# Mutating a minibinder against a bacterial xylose isomerase-like TIM barrel domain-containing protein

Target sequence: MKWACGTQCFEVEFAQGAMSINAFLPIVSMLGFDGVEFLAEHLPSLRSNYANILRQRLEENELSLSVISYRTNEPKNLTSAVEPLLSFAREMRARVVCIGGADEWKPFANEIKQLSQLSEQISLPLGLALPQKVGASKELCDLLDDIASPYLGVCMLLKAETNPNDEFWQDLVMVSPFTLHVQLVVTDLARSLTWLPALELLREVEYDGFISIIHVPNPVEDSLKLISSQLALMAR

Starting binder sequence: MEEVIRFFLGWVKRLFRRVRENPGDLEYVELFLIQIKRMLRILEKYGVDYEEVPEYREEYERLRRENRRRRRR

Predicted structure:
């Protein structure tokens, strides 16, 4: 498993105009992460010339691009919003494109089917975020089975306090075979990442992708430094 | 957990069918084989009483070896 930092960790700074992709990359590189995740709204452009520039910036900082993620809450424009993102992500050589923000995916079924067909055509996996409610996994898995594409899968969101006694644990087990990407929320720096029960589940299914940290306590850079130190110890 | 096990037993069977129906697309086959492998690991941990589990493991290993041979050619 490899570890990434998502632009979502600096969501406040991006919204204030105090952070940019150009400033984000050296910070993450100096902290020692293996890669990055970009939330689509933090990208200044989806044009090919920007993809060329951004790939060069990633190389200069020795960072892999794990995921480009998109946040939605309605199906109406999903296809038109995500199609250019898939094209951009392919030019960027991203591993996965993830779509999140929906409380349930069934209303999006037609759009997801269309996007899955494009995902297959360009050989770029598409992940759907597991909604954070008990029982969400069954409807999501039924959708995956109905579309029947090996390029369509799941993005997990994990919290440090997640444990096997939670009702939601069964939802995590249910989607674990289809997991393409993992996001992690850290709210308490006193908890060691080595004790996350969800890491054992990911090892059980031999998940070999990225775990992206998408939220940390303030101050953001100090928190990321502490987390990076823990990750270095876990690796050796 | 019983509901998850029964769901995976049916799903693995469908995935085997899809792999057999698309043998020429080696990447497509490899991606489905990854899903099958992951489901099998869960089934072997929690579903050991089901006779389908060792049968599915054997079929998976056969298909994995076949796909590896084809990718080397």

All structures here, and all verdicts on whether binding rises, falls or holds, are computed rather than measured.

## V4I/W11K/Y46R

The V4I/W11K/Y46R variant is predicted to bind better than the starting design. On the binder's first helix, Ile4 extends valine's contact with target Met174 to Gln170 and Val173. Lys11 gives up tryptophan's packing on target Cys141 and Leu144, keeps Phe178 and forms a salt bridge with Asp145. On the second helix, Arg46 pairs with target Glu204, where tyrosine had no steady contact. Matching these acidic residues plausibly helps, though no mutation can be credited alone. All three are carried forward.

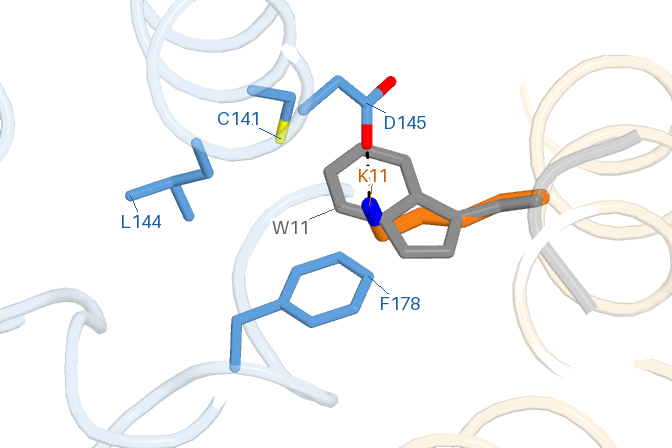
W11K beside target Cys141, Leu144, Asp145 and Phe178, with the old side chain gray, the new one orange and the target's residues blue. Throughout, dashed lines are the polar contacts of just the one model drawn; only those that persist from model to model count as bonds in the text.

## R14A/F32I/K37V

Given R14A/F32I/K37V, the design is expected to equal the best design so far in binding. Ala14 and Val37 abandon salt bridges to target Asp145 and Glu206, while Ile32 keeps target Pro150 but loses Ser149. Both bridges may be dispensable because other binder residues, Lys11 and Arg41, serve the same carboxylates. As with every tie, the mutations are left behind.

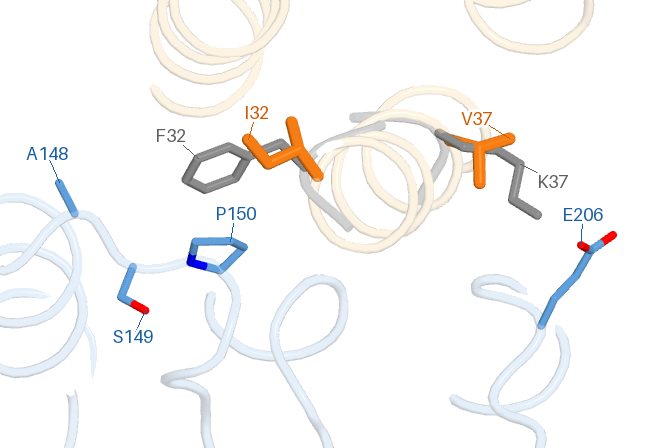
F32I and K37V with target Ser149, Pro150 and Glu206.

## Y28F/K45N

Against the best design so far, Y28F/K45N likely ties on binding. Phe28 rests on target Pro150 as tyrosine did, suggesting that the hydroxyl adds little. Asn45 replaces a salt bridge to target Glu204 with a hydrogen bond, apparently an adequate substitute.

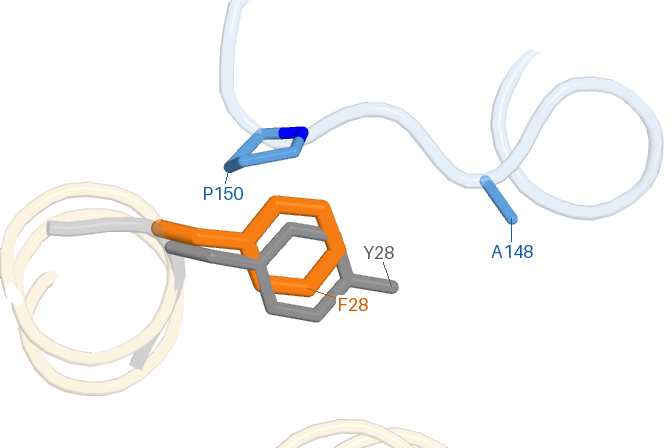
Y28F with target Ala148 and Pro150.

## R18H/F32T/Q35H

The R18H/F32T/Q35H variant shows no predicted gain or loss. His18 loses arginine's hydrogen bond to the backbone of target Asp145 and its packing on Ala148, and Thr32 only grazes Pro150. His35 adds target Pro150 to the existing contact with Phe178. Either the lost contacts are minor or the new one offsets them.

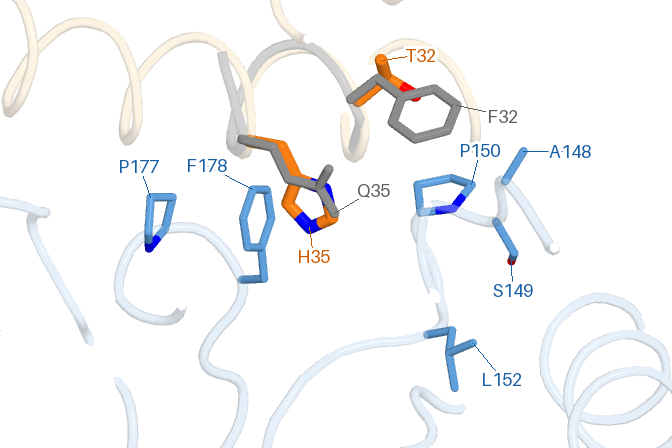
Q35H and F32T with target Ser149, Pro150 and Phe178.

## F8D/E27K

With F8D/E27K, binding is expected to fall far short of the best design so far. The binder adopts a different pose, in which Asp8 merely brushes target Pro150 and Lys27 lies against Glu204. Previously, Phe8 covered target Met174, Pro177 and Phe178, and Glu27 hydrogen-bonded to Tyr151. A carboxylate is costly to bury on such a nonpolar patch, making F8D the likelier cause, although the charge reversal may contribute.

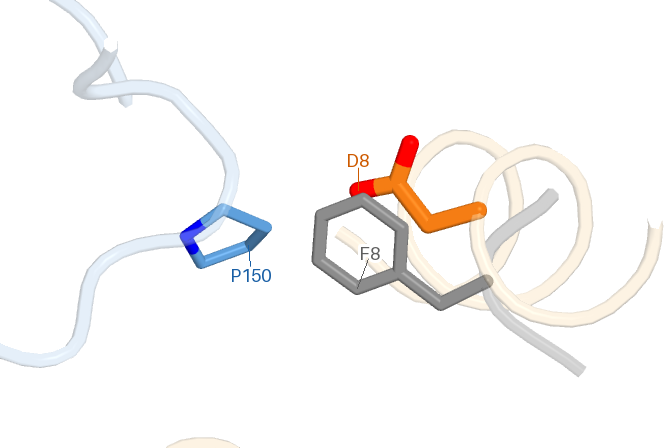
F8D with target Pro150, the old binder laid onto the new pose.

## I4S/R38F

Compared with the best design so far, I4S/R38F likely loses heavily on binding. No reliable placement of the binder emerges. Serine is too small to reproduce Ile4's packing on target Gln170, Val173 and Met174. Phenylalanine's ring cannot supply Arg38's hydrogen bonds to the backbone of target Thr179 and Val205, or its salt bridge with Asp208. Either change could be responsible.

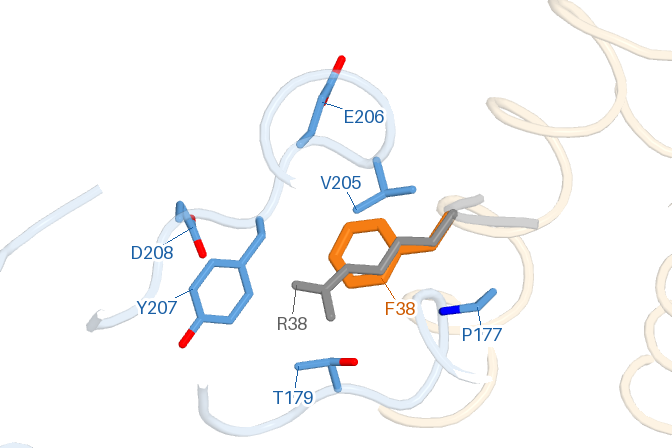
R38F with target Pro177, Thr179, Val205 and Asp208.

## E3I/L31R/I42G

The E3I/L31R/I42G variant is predicted to bind worse and is dropped. Binder position 3 hardly meets the target before or after. Arg31 still lies on target Pro150 and Tyr151, but brings a charge where leucine was nonpolar. Gly42 forfeits isoleucine's packing on target Pro177 and Val205, and glycine also tends to destabilize helices. Positions 31 and 42 are therefore the main suspects.

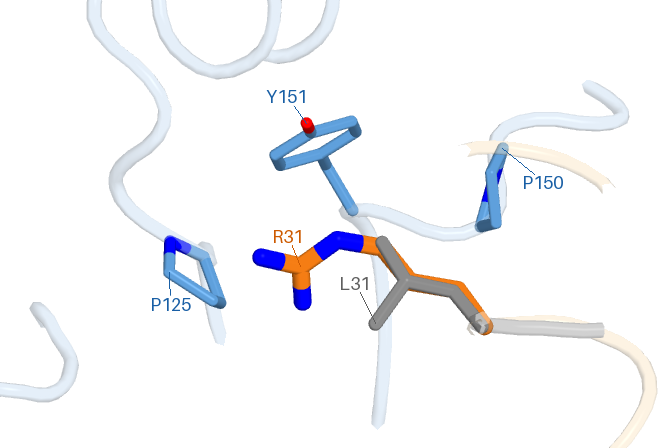
L31R with target Pro150 and Tyr151.

## Y28K/R41E

Given Y28K/R41E, the design is expected to match the best design so far in binding. Lys28 stays on target Pro150 and gains a salt bridge with Glu120. Glu41 loses arginine's bridge to target Glu206 and its hydrogen bond to the Glu204 backbone, and sets a like charge beside Glu206. The gain and loss may cancel, or both sites may matter little.

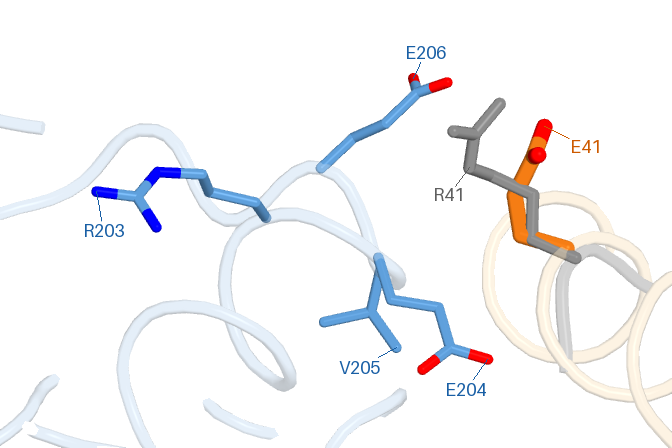
R41E with target Glu204 and Glu206.

## F7H/I42R

Against the best design so far, F7H/I42R likely loses on binding by a wide margin. The binder has no dependable modelled position. Phe7 had packed on target Cys141 and Met174, and Ile42 on Pro177 and Val205. A more polar ring at one site and a long charged chain at the other plausibly disrupt the nonpolar contacts of both helices.

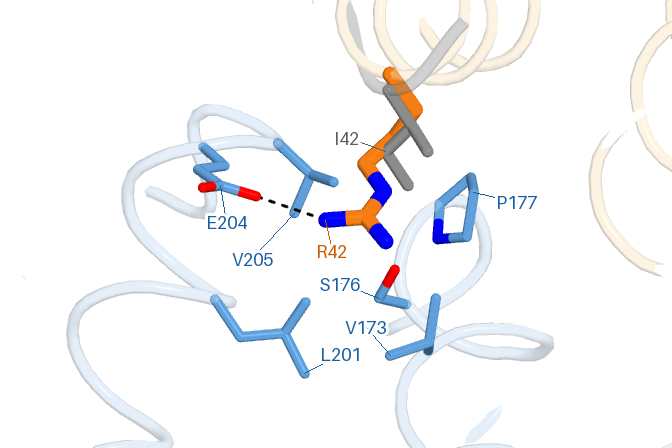
I42R with target Pro177, Glu204 and Val205.

## R18M/L31D

The R18M/L31D variant is set aside, with weaker predicted binding. Met18 keeps target Ala148 but loses the hydrogen bond to the Asp145 backbone. Asp31 keeps target Pro150 but loses Tyr151. Since the design containing R18H gave up more at position 18 and still tied, the short, charged aspartate is the more probable cause.

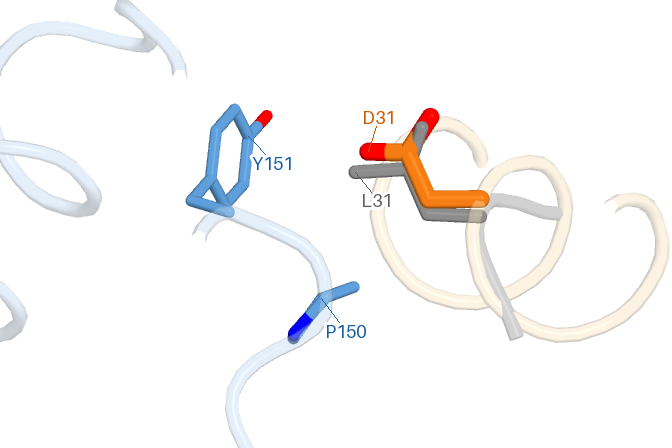
L31D with target Pro150 and Tyr151.

## K11F/F32L

With K11F/F32L, binding is expected to stay level with the best design so far. Phe11 trades the salt bridge with target Asp145 for packing on that residue, and retains Phe178. Leu32 holds target Pro150 without Ser149. Binder position 11, between an acid and an aromatic ring, seems able to use either charge or a nonpolar surface.

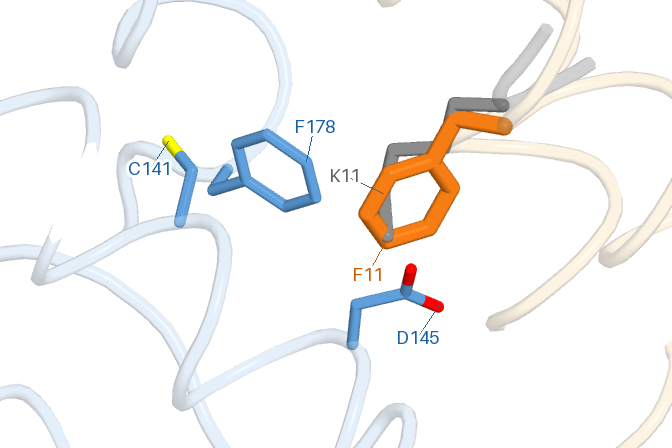
K11F with target Cys141, Asp145 and Phe178.

## F7M/F32W/R41Q

Set against the best design so far, F7M/F32W/R41Q likely ties on binding. Met7 keeps target Met174 but loses Cys141, while the larger Trp32 spreads across target Ala148, Ser149 and Pro150. Gln41 hydrogen-bonds to target Glu206 in place of the salt bridge, a further sign that this position need not be positive.

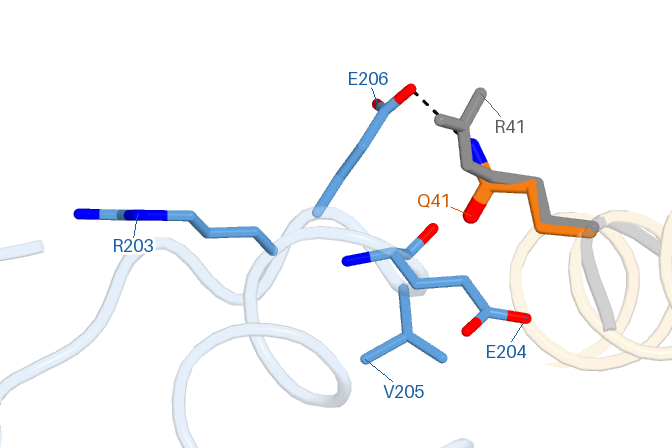
R41Q with target Glu204 and Glu206.

## F32V/R38S/R46H

The F32V/R38S/R46H variant neither gains nor loses in predicted binding. Val32 keeps only target Pro150, and His46 gives up the bridge to Glu204. Ser38 loses target Thr179 and Asp208, yet still packs on Pro177 and Val205 and hydrogen-bonds to the Val205 backbone. Despite its extensive contacts, the binder's Arg38 appears replaceable.

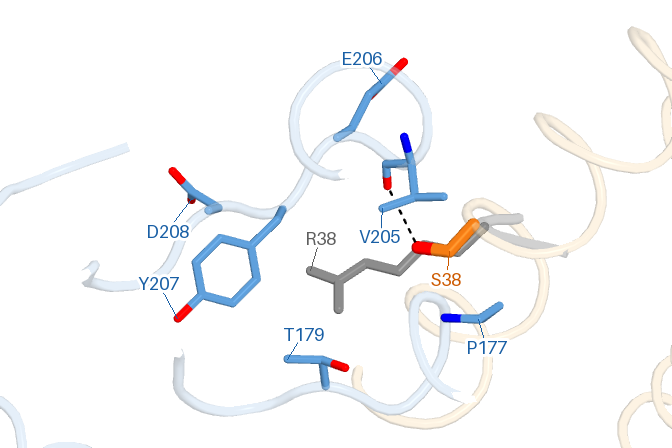
R38S with target Pro177, Thr179, Val205 and Asp208.

## L31F/R38K/I42M

Given L31F/R38K/I42M, the design is expected to bind far less well than the best design so far. Phe31 shifts from target Tyr151 toward Ser149. Lys38 retains only target Pro177, without arginine's hydrogen bonds or salt bridge. Met42 leaves target Pro177 for Leu201 and Glu204, while keeping Val205. The binder's Ile4 and Phe8 lose contacts too. Each mutation preserves chemical class, so shape probably matters at one or more of these sites.

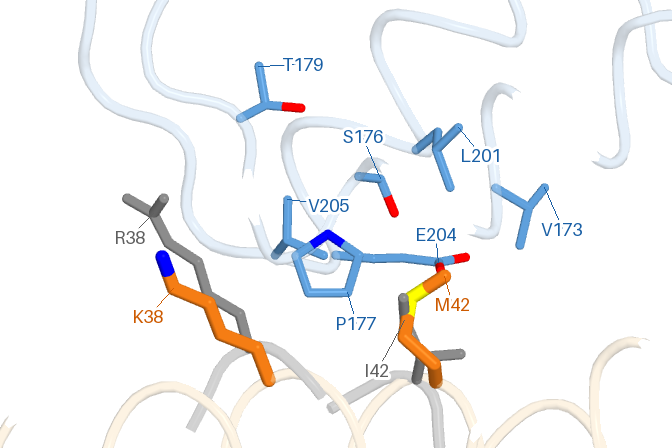
I42M and R38K with target Pro177, Leu201, Glu204 and Val205.

## F32Y/Q35R/K45H

Against the best design so far, F32Y/Q35R/K45H likely draws level on binding. Tyr32 stays on target Pro150 and hydrogen-bonds to the Ala148 backbone. Arg35 keeps target Phe178 and adds hydrogen bonds to the backbone of Pro150 and Leu152. His45 exchanges the salt bridge with target Glu204 for a hydrogen bond. The extra bonds may only repay the cost of displacing water.

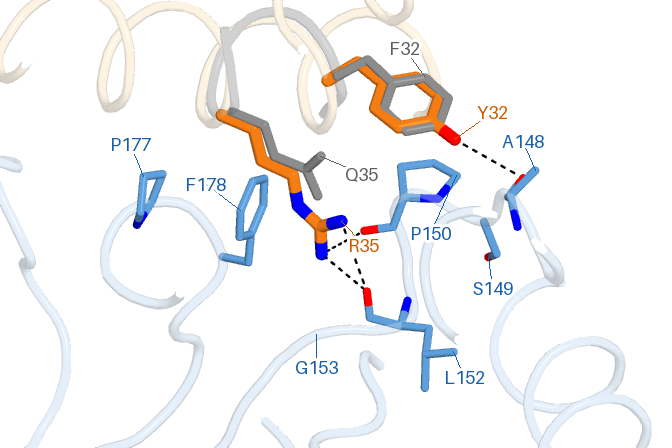
Q35R and F32Y with target Ala148, Pro150, Leu152 and Phe178.

## F7V/R38H

The F7V/R38H variant is predicted to bind worse and is discarded. Val7 keeps target Met174 but loses Cys141, and the binder's Phe8 loses target Phe178. His38 packs on target Pro177 and Val205 and hydrogen-bonds to their backbone, but misses Thr179 and Asp208. Designs with Met7 or Ser38 tolerated similar losses, so contacts alone do not explain the result. Valine's small size and low helix propensity may contribute.

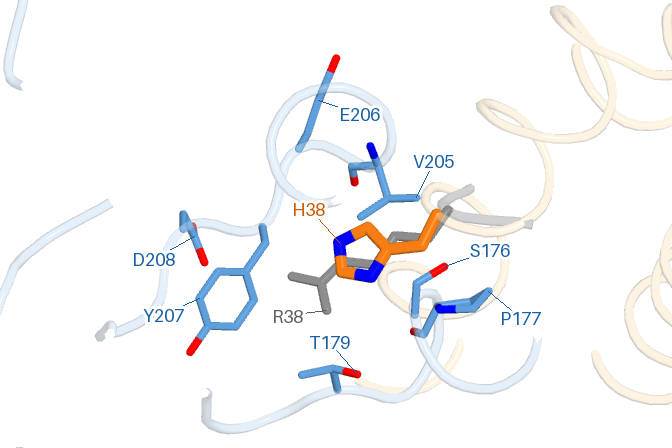
R38H with target Pro177, Thr179, Val205 and Asp208.

## F7Y/F32Y

With F7Y/F32Y, binding is expected to surpass the best design so far. Tyr7 keeps target Cys141 and Met174, adds Phe178 and hydrogen-bonds to Asp145. Tyr32 keeps target Ser149 and Pro150 and hydrogen-bonds to the backbone of Ala148 and Ser149. The binder's Glu27 also gains a hydrogen bond to target Ser123. Each ring thus preserves its packing while its hydroxyl finds a partner. F32Y appeared earlier in a tie, which points toward F7Y, but neither is tested alone. Both are kept.

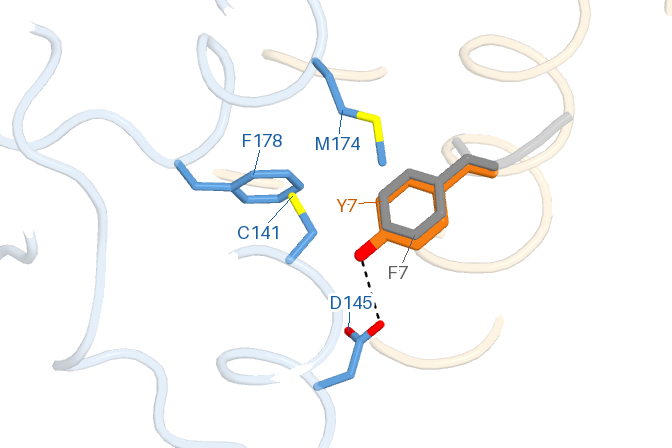
F7Y with target Cys141, Asp145, Met174 and Phe178.

## The resulting design

The best design overall carries V4I/F7Y/W11K/F32Y/Y46R. It is predicted to bind better than the starting design, through a confidently modelled interface.

Final binder sequence: MEEIIRYFLGKVKRLFRRVRENPGDLEYVELYLIQIKRMLRILEKRGVDYEEVPEYREEYERLRRENRRRRRR

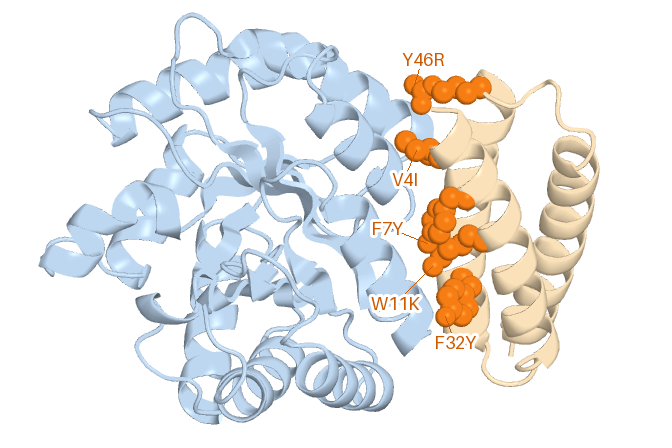
The whole final complex, target pale blue and binder pale orange, with side chains that differ from the start as orange spheres.

## What the target wants from a binder

The predictions favor a close nonpolar fit at two patches. Binder Ile4, Tyr7, Phe8, Met39 and Ile42 cover the one formed by target Val173, Met174, Pro177, Phe178 and Val205, while Leu31 lies on target Pro150 and Tyr151. Every design altering position 8, 31 or 42 has weaker predicted binding, though always alongside other mutations, so phenylalanine, leucine and isoleucine are the safest choices there. Met39 is never varied.

Position 7 appears to suit a large, mostly nonpolar side chain. The favored pairing is tyrosine at both 7 and 32, with hydroxyls reaching target Asp145 and the Ala148–Ser149 backbone, although position 32 accepts many sizes. At position 38, arginine and serine both appear in designs that hold their predicted binding, whereas phenylalanine, lysine and histidine appear only in weaker ones.

Basic binder residues complement target Asp145, Glu204 and Glu206, but the individual salt bridges from positions 11, 14, 37, 41, 45 and 46 seem negotiable. The predictions argue mainly against placing charges on the nonpolar patches, shrinking the side chains that cover them, or assuming that a chemically similar residue will fit as well.